# Binding a basic surface on the ribonuclease P protein

A surface crowded with arginine and lysine poses a chemical problem: a binder must accommodate long, flexible, positively charged side chains while covering the nonpolar groups between them. This site on the ribonuclease P protein component from Actinomycetes is such a surface, and its partner here is a 69-residue minibinder with three helices and a short tail. All structures and outcomes come from computational assessment of the interface, not from experiment.

Target sequence: MLPARHRMRRAADFERAVRRGARGGRGSLVVHVADDPVEGGTPLVGLVVSKAVGNAVVRNRVKRRLRAVVSHRIDQLPSGGRLVVRALPGSGEAGSAELARDFEGAFATARRRLARTGRSTRHVPGCAAGAADVHGAETSDARPGQ

Starting binder: SLEEVGRRLIRAFQAYWDALDAGAPRAELEAHWATVARSDRILKEDGSPRAREHLRQFEEFIANFGENQ

In silico complex, binder last:
């Protein structure tokens, strides 16, 4: 059960996570995560289960499972973290282990994207030797329209 | 009226999530959040007991939005 102190209660926190945070998706879950290094303190979690997931019984089951998944991992949020988990239609058919796996994948992606934003740009310093590549970093495929 | 603002606040919050599920463009999503922010600000700046009650009702709505629906 997600303790009340971790429950998101302000629209501004939802907005911060969804609009200004980083997003990750896996399977039937989408995760949004933001941090607040100035405020710090207790991480907050909001759960959103789409009405398309199913009837009230199905949606409540999904909510209960997601509360358990997140509560076991709340310590992985950064200080002042704001986490929104969206459950999409496939989640009503998913078991607890599948939801946990999907959450972990989506959350890892969101955290990785959040870390890139917080670090600004990584630039290869103009290396005098002319080897300007950054650690053999994966070359971006600039695929237009695909 | 404060009651209209309170209803608008709840409707706009819900409309955001419906639009997000429908894949709405970012401009539409931002419009819903602008309505949420504006309505919330109106109630906070009013400061009357009725406005504060609408704010408490919205906070309770949000707190239960993903928990016991």
């Amino acid at each position: 059960m997600l303790p009340a102190r971790h429950r998101m209660r302000r629209a501004a926190d939802f907005e911060r996570a969804v609009r200004r945070g980083a997003r990750g998706g896996r399977g039937s879950l989408v995760v949004h995560v933001a941090d607040d290094p100035v405020e710090g303190g207790t991480p907050l979690v909001g759960l959103v289960v789409s009405k398309a997931v199913g009837n009230a019984v199905v949606r409540n089951r999904v909510k209960r499972r997601l509360r358990a998944v997140v509560s076991h991992r709340i310590d992985q949020l950064p200080s002042g973290g704001r986490l929104v988990v969206r459950a999409l239609p496939g989640s009503g058919e998913a078991g607890s282990a599948e939801l946990a796996r999907d959450f972990e994948g989506a959350f890892a992606t969101a955290r990785r994207r959040l870390a890139r934003t917080g670090r600004s740009t990584r630039h290869v310093p103009g290396c005098a030797a002319g080897a300007a590549d950054v650690h053999g970093a994966e070359t971006s495929d600039a695929r237009p329209g695909q | 009226s404060l009651e209209e603002v309170g209803r608008r606040l709840i409707r706009a919050f819900q409309a955001y999530w419906d639009a997000l599920d429908a894949g709405a463009p970012r401009a539409e999503l931002e419009a819903h959040w602008a309505t949420v922010a504006r309505s919330d600000r109106i109630l906070k700046e009013d400061g009357s007991p009725r406005a504060r009650e609408h704010l408490r009702q919205f906070e309770e709505f949000i707190a239960n939005f993903g928990e016991n629906q």

Each candidate carries binder mutations and is compared with the working design, the best so far.

## The tail and the helix ends

Binder Glu67, in the tail, rests against target Arg7 and holds target Arg67 through a salt bridge and a backbone hydrogen bond. What does E67Q do?

Predicted affinity is essentially unchanged. Gln67 lies against target Lys63 and Arg67, and the backbone of binder Gly66 gains a hydrogen bond to that lysine. The tail may compensate by rearranging. The starting binder remains the working design.

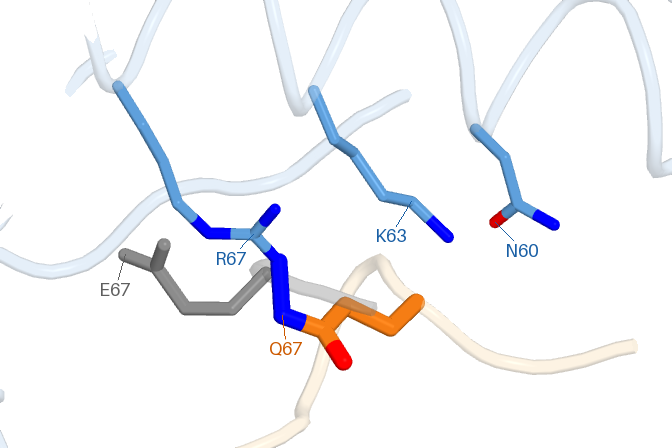
E67Q near target Asn60, Lys63 and Arg67, with the old binder overlaid on the new pose, the old side chain gray, the new one orange and target residues blue. In every panel, a dashed line is a polar contact in that particular model; the text counts only contacts that most of the models share.

Binder Ala63, on helix 3, touches target Arg9. What happens when A63S is paired with E67D, which shortens the acid bridging to target Arg67?

The candidate performs about equally in silico and is set aside. Ser63 still touches target Arg9, while Asp67 forms salt bridges with target Arg7 and Arg67. An extra ion pair may be worth little on a mobile tail.

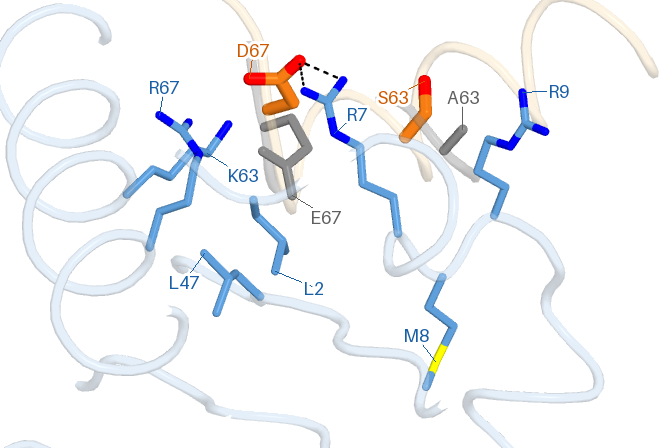
A63S and E67D near target Arg7, Arg9 and Arg67.

On helix 1, binder Tyr16 contacts target Val18, while binder Asp21 hydrogen-bonds to target Ser50 and pairs with target Arg86. How does Y16F with D21L fare?

Predicted affinity decreases, and neither mutation is kept. The candidate has no reliable modelled placement, so its contacts are unknown. Losing the tyrosine hydroxyl or putting leucine among polar neighbours could be responsible.

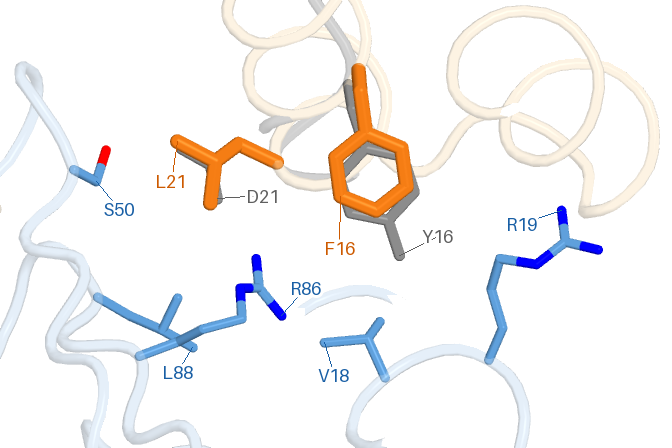
Y16F and D21L overlaid on the earlier pose, near target Val18, Arg19, Ser50 and Arg86.

Binder Gly66 shares a backbone hydrogen bond with target Leu47, and binder Glu67 engages target Arg7 and Arg67. What follows from G66Y with E67Y?

Predicted affinity holds steady, so the working design stays. The pose shifts: Tyr66 lies against target Gly46 and Leu47, while Tyr67 keeps the contact with target Arg7 and the backbone bond to target Arg67. The new packing may offset the lost salt bridge, the lost bond to target Leu47 and reduced contact with target Ala11 and Arg19.

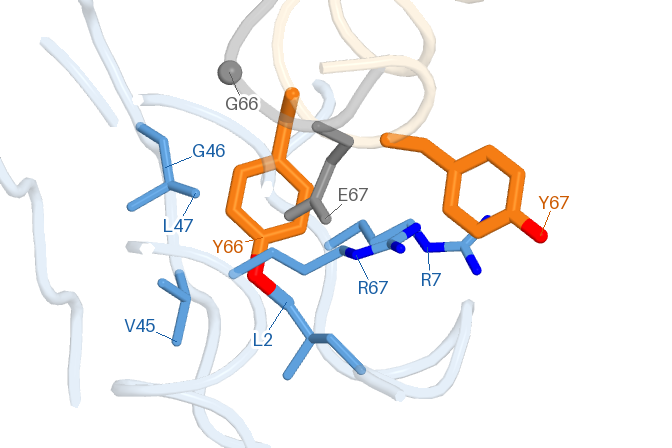
G66Y and E67Y near target Arg7, Gly46, Leu47 and Arg67, with the old binder overlaid on the new pose.

## The helical face

Binder Leu29, on helix 2, has no consistent contact with the target. Does L29A matter?

It makes no appreciable difference in silico and is not kept. Ala29 also stays clear of the target. Binder Glu30 gains a salt bridge to target Arg19 while binder Trp33 loses touch with target Phe14, changes that may cancel.

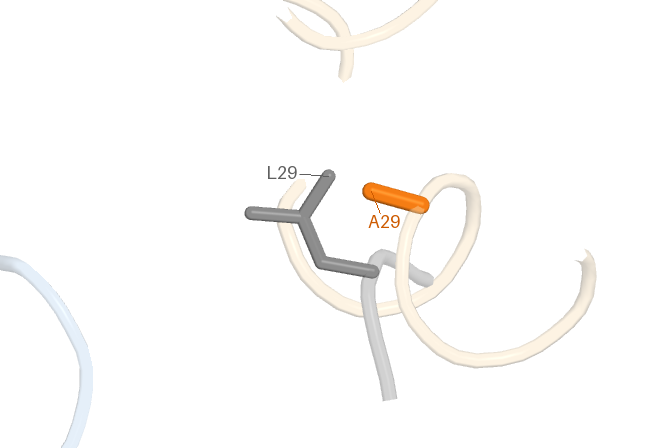
L29A, with no target residue close enough to draw.

What if D21T alone replaces the binder aspartate that bonds to target Ser50 and Arg86?

Predicted affinity is about the same, and the aspartate stays. Thr21 touches target Ser50 but makes neither polar bond. Binder Trp33 leaves target Phe14 and gains a hydrogen bond to target Glu15. The salt bridge appears dispensable, so its loss alone probably does not explain the result for Y16F with D21L.

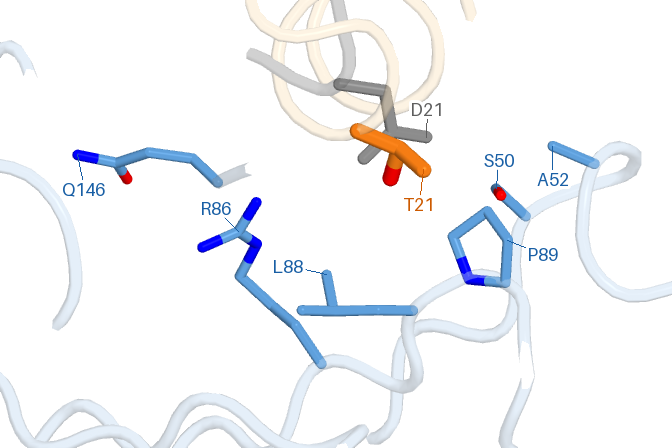
D21T near target Ser50, Arg86 and Leu88.

Binder Val36 only grazes target Ala11, whereas binder Ile62 nestles among target Arg9, Arg10, Ala11 and Phe14. How does V36Y with I62D compare?

This candidate underperforms by a wide margin in silico and is dropped. No dependable pose emerges. Aspartate may be costly to bury beside the target's phenyl ring, or tyrosine may crowd the interface, but the two effects cannot be separated.

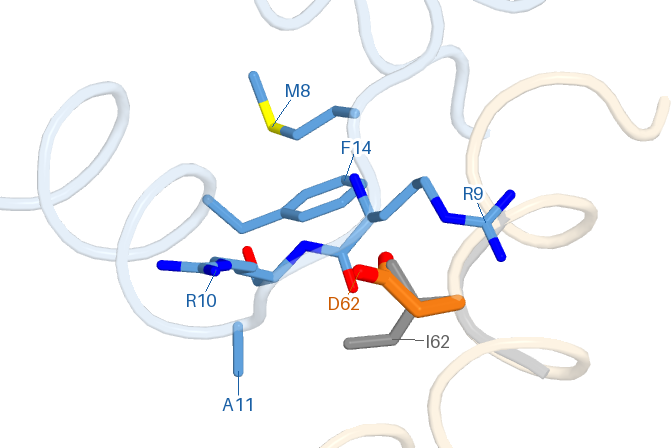
I62D overlaid on the earlier pose, near target Arg9, Arg10, Ala11 and Phe14.

Binder Trp17 lays its indole against target Phe14, Val48 and Arg86. What is the effect of W17G?

Predicted affinity decreases, and the mutation is rejected. The binder's placement becomes uncertain. Glycine probably leaves the nonpolar patch uncovered, and its flexibility may also loosen helix 1.

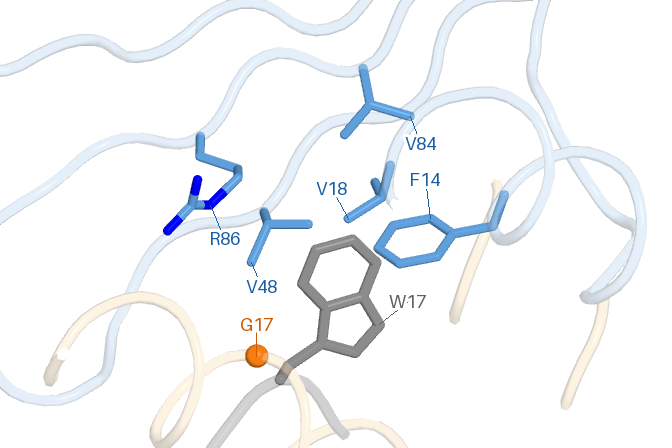
W17G near target Phe14, Val48 and Arg86.

And what if W17F replaces that same indole, facing target Phe14, Val48 and Arg86, with a phenyl ring?

Predicted affinity increases greatly, and this candidate becomes the working design. Phe17 keeps those partners and adds target Val18, while binder Tyr16 reaches target Arg19. Binder Trp33 loses contact with target Phe14, as does binder Ile62 with target Ala11. The smaller ring probably seats helix 1 better while still covering the patch.

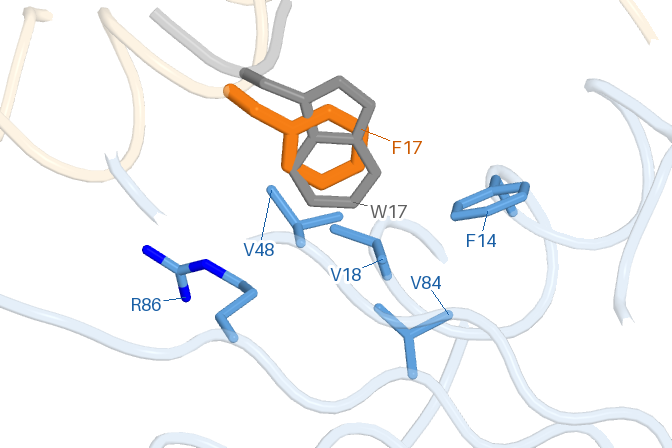
W17F among target Phe14, Val18, Val48 and Arg86.

## Around the nonpolar patch and along the tail

Binder Asp21 now touches target Leu88 as well as bonding to target Ser50 and Arg86, and binder Glu67 pairs with target Arg67. What comes of D21Q with E67D?

The candidate roughly matches the working design in silico and does not replace it. Gln21 only brushes the area around target Ser50 and Arg86, and Asp67 skims target Asn60 and Lys63. The backbone of binder Asn64 gains a hydrogen bond to that lysine. Both salt bridges seem replaceable.

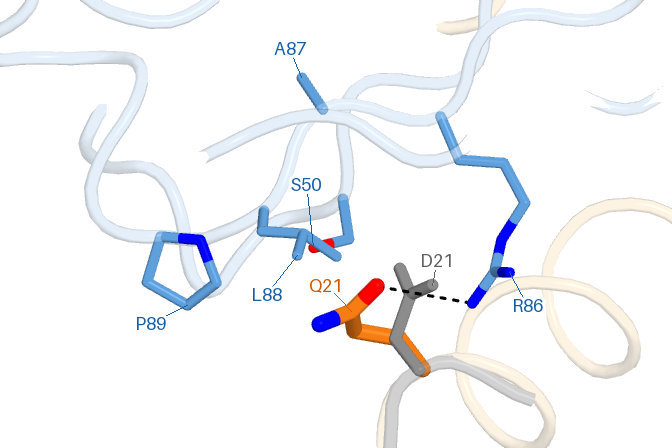
D21Q near target Ser50, Arg86 and Leu88.

Binder Ala63 still sits against target Arg9. What does A63S do by itself?

Predicted affinity hardly moves, and the alanine stays. Ser63 keeps the same contact, so its hydroxyl seems to add little. Elsewhere, binder Trp33 gains a hydrogen bond to target Glu15 and binder Glu60 loses its salt bridge to target Arg9.

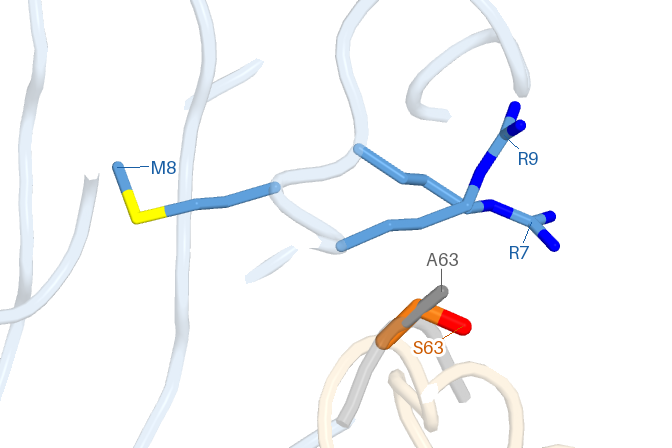
A63S near target Arg7, Met8 and Arg9.

Binder Phe17 covers target Phe14, Val18, Val48 and Arg86. Binder Phe65 touches target Leu47, Lys63 and Arg67, with a backbone bond to the lysine. How does F17W with F65Q perform?

It underperforms in silico, so both phenylalanines stay. Trp17 reaches the same partners, but Gln65 touches only target Lys63. Binder Tyr16 loses target Val18 and Arg19, and binder Trp33 also loses that arginine. The earlier W17F comparison implicates tryptophan, leaving the share of F65Q unknown.

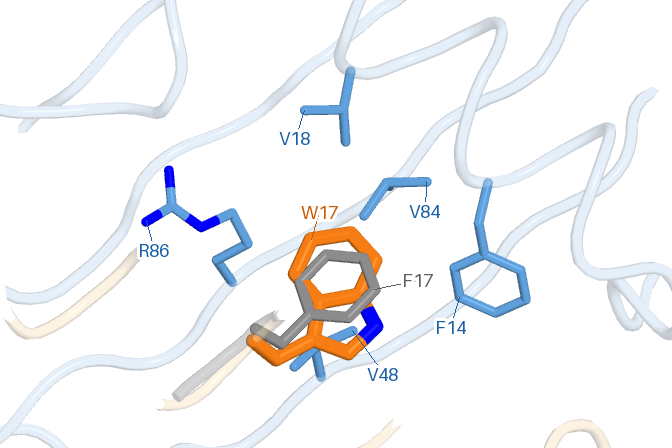
F17W among target Phe14, Val18, Val48 and Arg86.

What happens when E67Y alone replaces the binder glutamate paired with target Arg67?

Predicted affinity stays level, and the mutation is not kept. Tyr67 rests against target Asn60 instead, again suggesting that this position has several comparable arrangements.

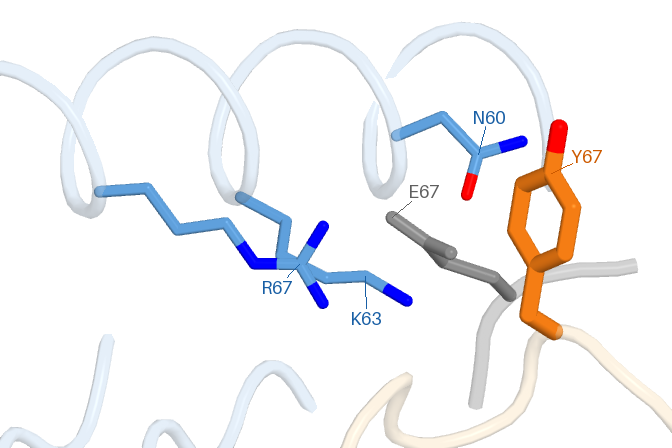
E67Y near target Asn60, Lys63 and Arg67.

## Helices 2 and 3

Binder Arg26, early in helix 2, makes no lasting contact with the target. What does R26Q change?

Very little changes in silico, and the arginine stays. Gln26 finds no steady partner either, so merely removing this positive charge seems to offer little.

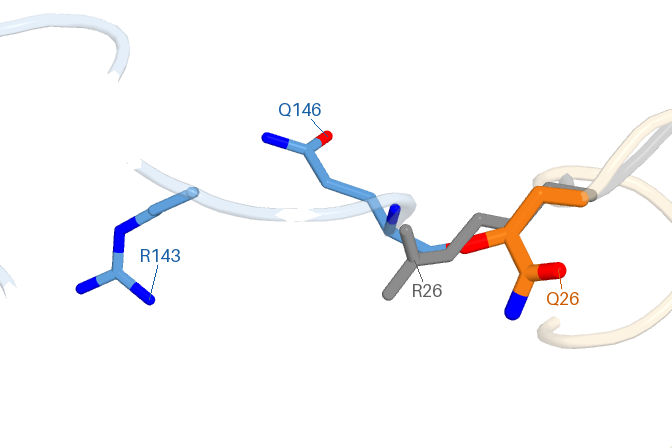
R26Q with target Arg143 and Gln146.

R26E reverses the charge of that unengaged binder arginine, and A63Q lengthens the binder side chain touching target Arg9. What do they do together?

The candidate outperforms the working design in silico, and both mutations are carried forward. In a shifted pose, Glu26 forms a salt bridge with target Arg19, and Gln63 makes backbone hydrogen bonds with target Lys63 and Arg67. Binder Tyr16 and Trp33 gain hydrogen bonds to target Arg19 and Glu15, respectively, while helix 3 loses a salt bridge to target Arg9 and contact with target Arg10. Better charge matching is a plausible reason, but neither mutation can be credited alone.

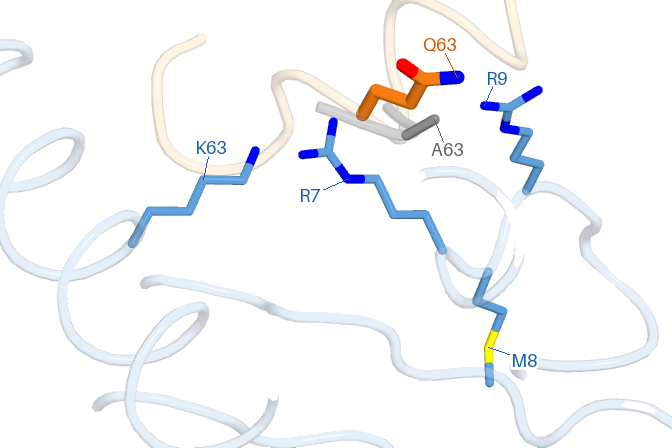
A63Q near target Arg7, Arg9 and Lys63.

Binder Ile62 now leans on target Arg9 and Phe14. What is the result of I62A?

Predicted affinity increases, and the mutation is kept. Ala62 retains both partners, binder Glu59 gains a salt bridge to target Arg9, and binder Gln63 reaches target Arg7. Binder Gln14 and Asp18 let go of target Lys51, and binder Trp33 loses its hydrogen bond to target Glu15. A small, uncharged side chain may let helix 3 settle more comfortably.

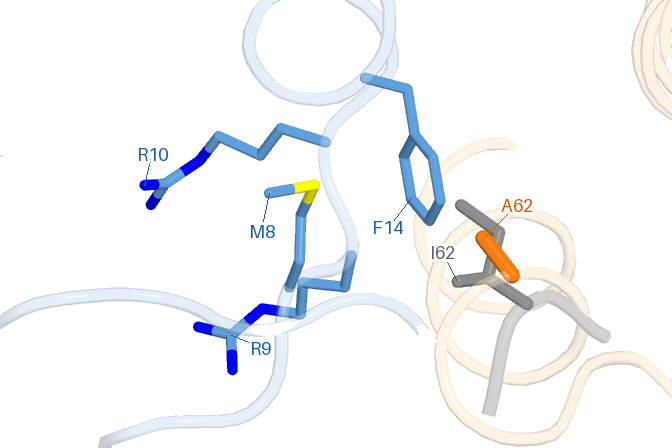
I62A near target Arg9, Arg10 and Phe14.

## The whole interface

The best design of the series combines W17F, R26E, I62A and A63Q, and it far outperforms the starting binder in silico.

Final binder: SLEEVGRRLIRAFQAYFDALDAGAPEAELEAHWATVARSDRILKEDGSPRAREHLRQFEEFAQNFGENQ

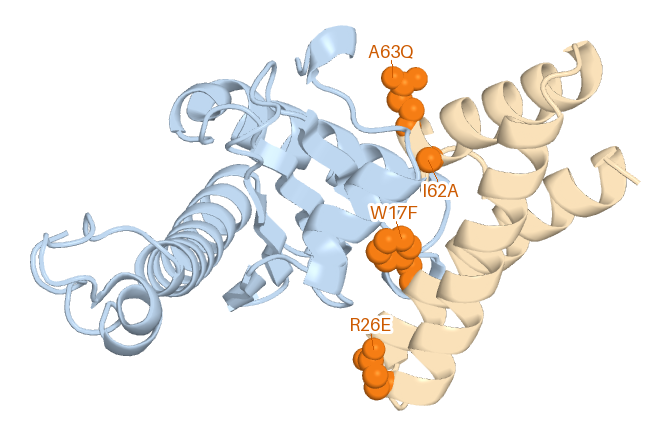
The final complex, with the target pale blue, the binder pale orange and side chains that differ from the start as orange spheres.

The predictions favor a compact nonpolar centre. Binder position 17 does best with phenylalanine, ahead of tryptophan and glycine, against target Phe14, Val18 and Val48. In the later pose, alanine suits binder position 62 better than isoleucine. Binder Phe13, Tyr16, Leu20, Trp33, Phe58 and Phe65 supply the surrounding packing, although none is tested alone.

At the rim, the predictions favor binder Glu26, facing target Arg19, together with binder Gln63. Binder positions 21 and 67 tolerate losing their charge, so a modelled salt bridge need not be an important one. The changes to avoid are glycine at binder position 17 and the combinations V36Y with I62D, Y16F with D21L, and F17W with F65Q.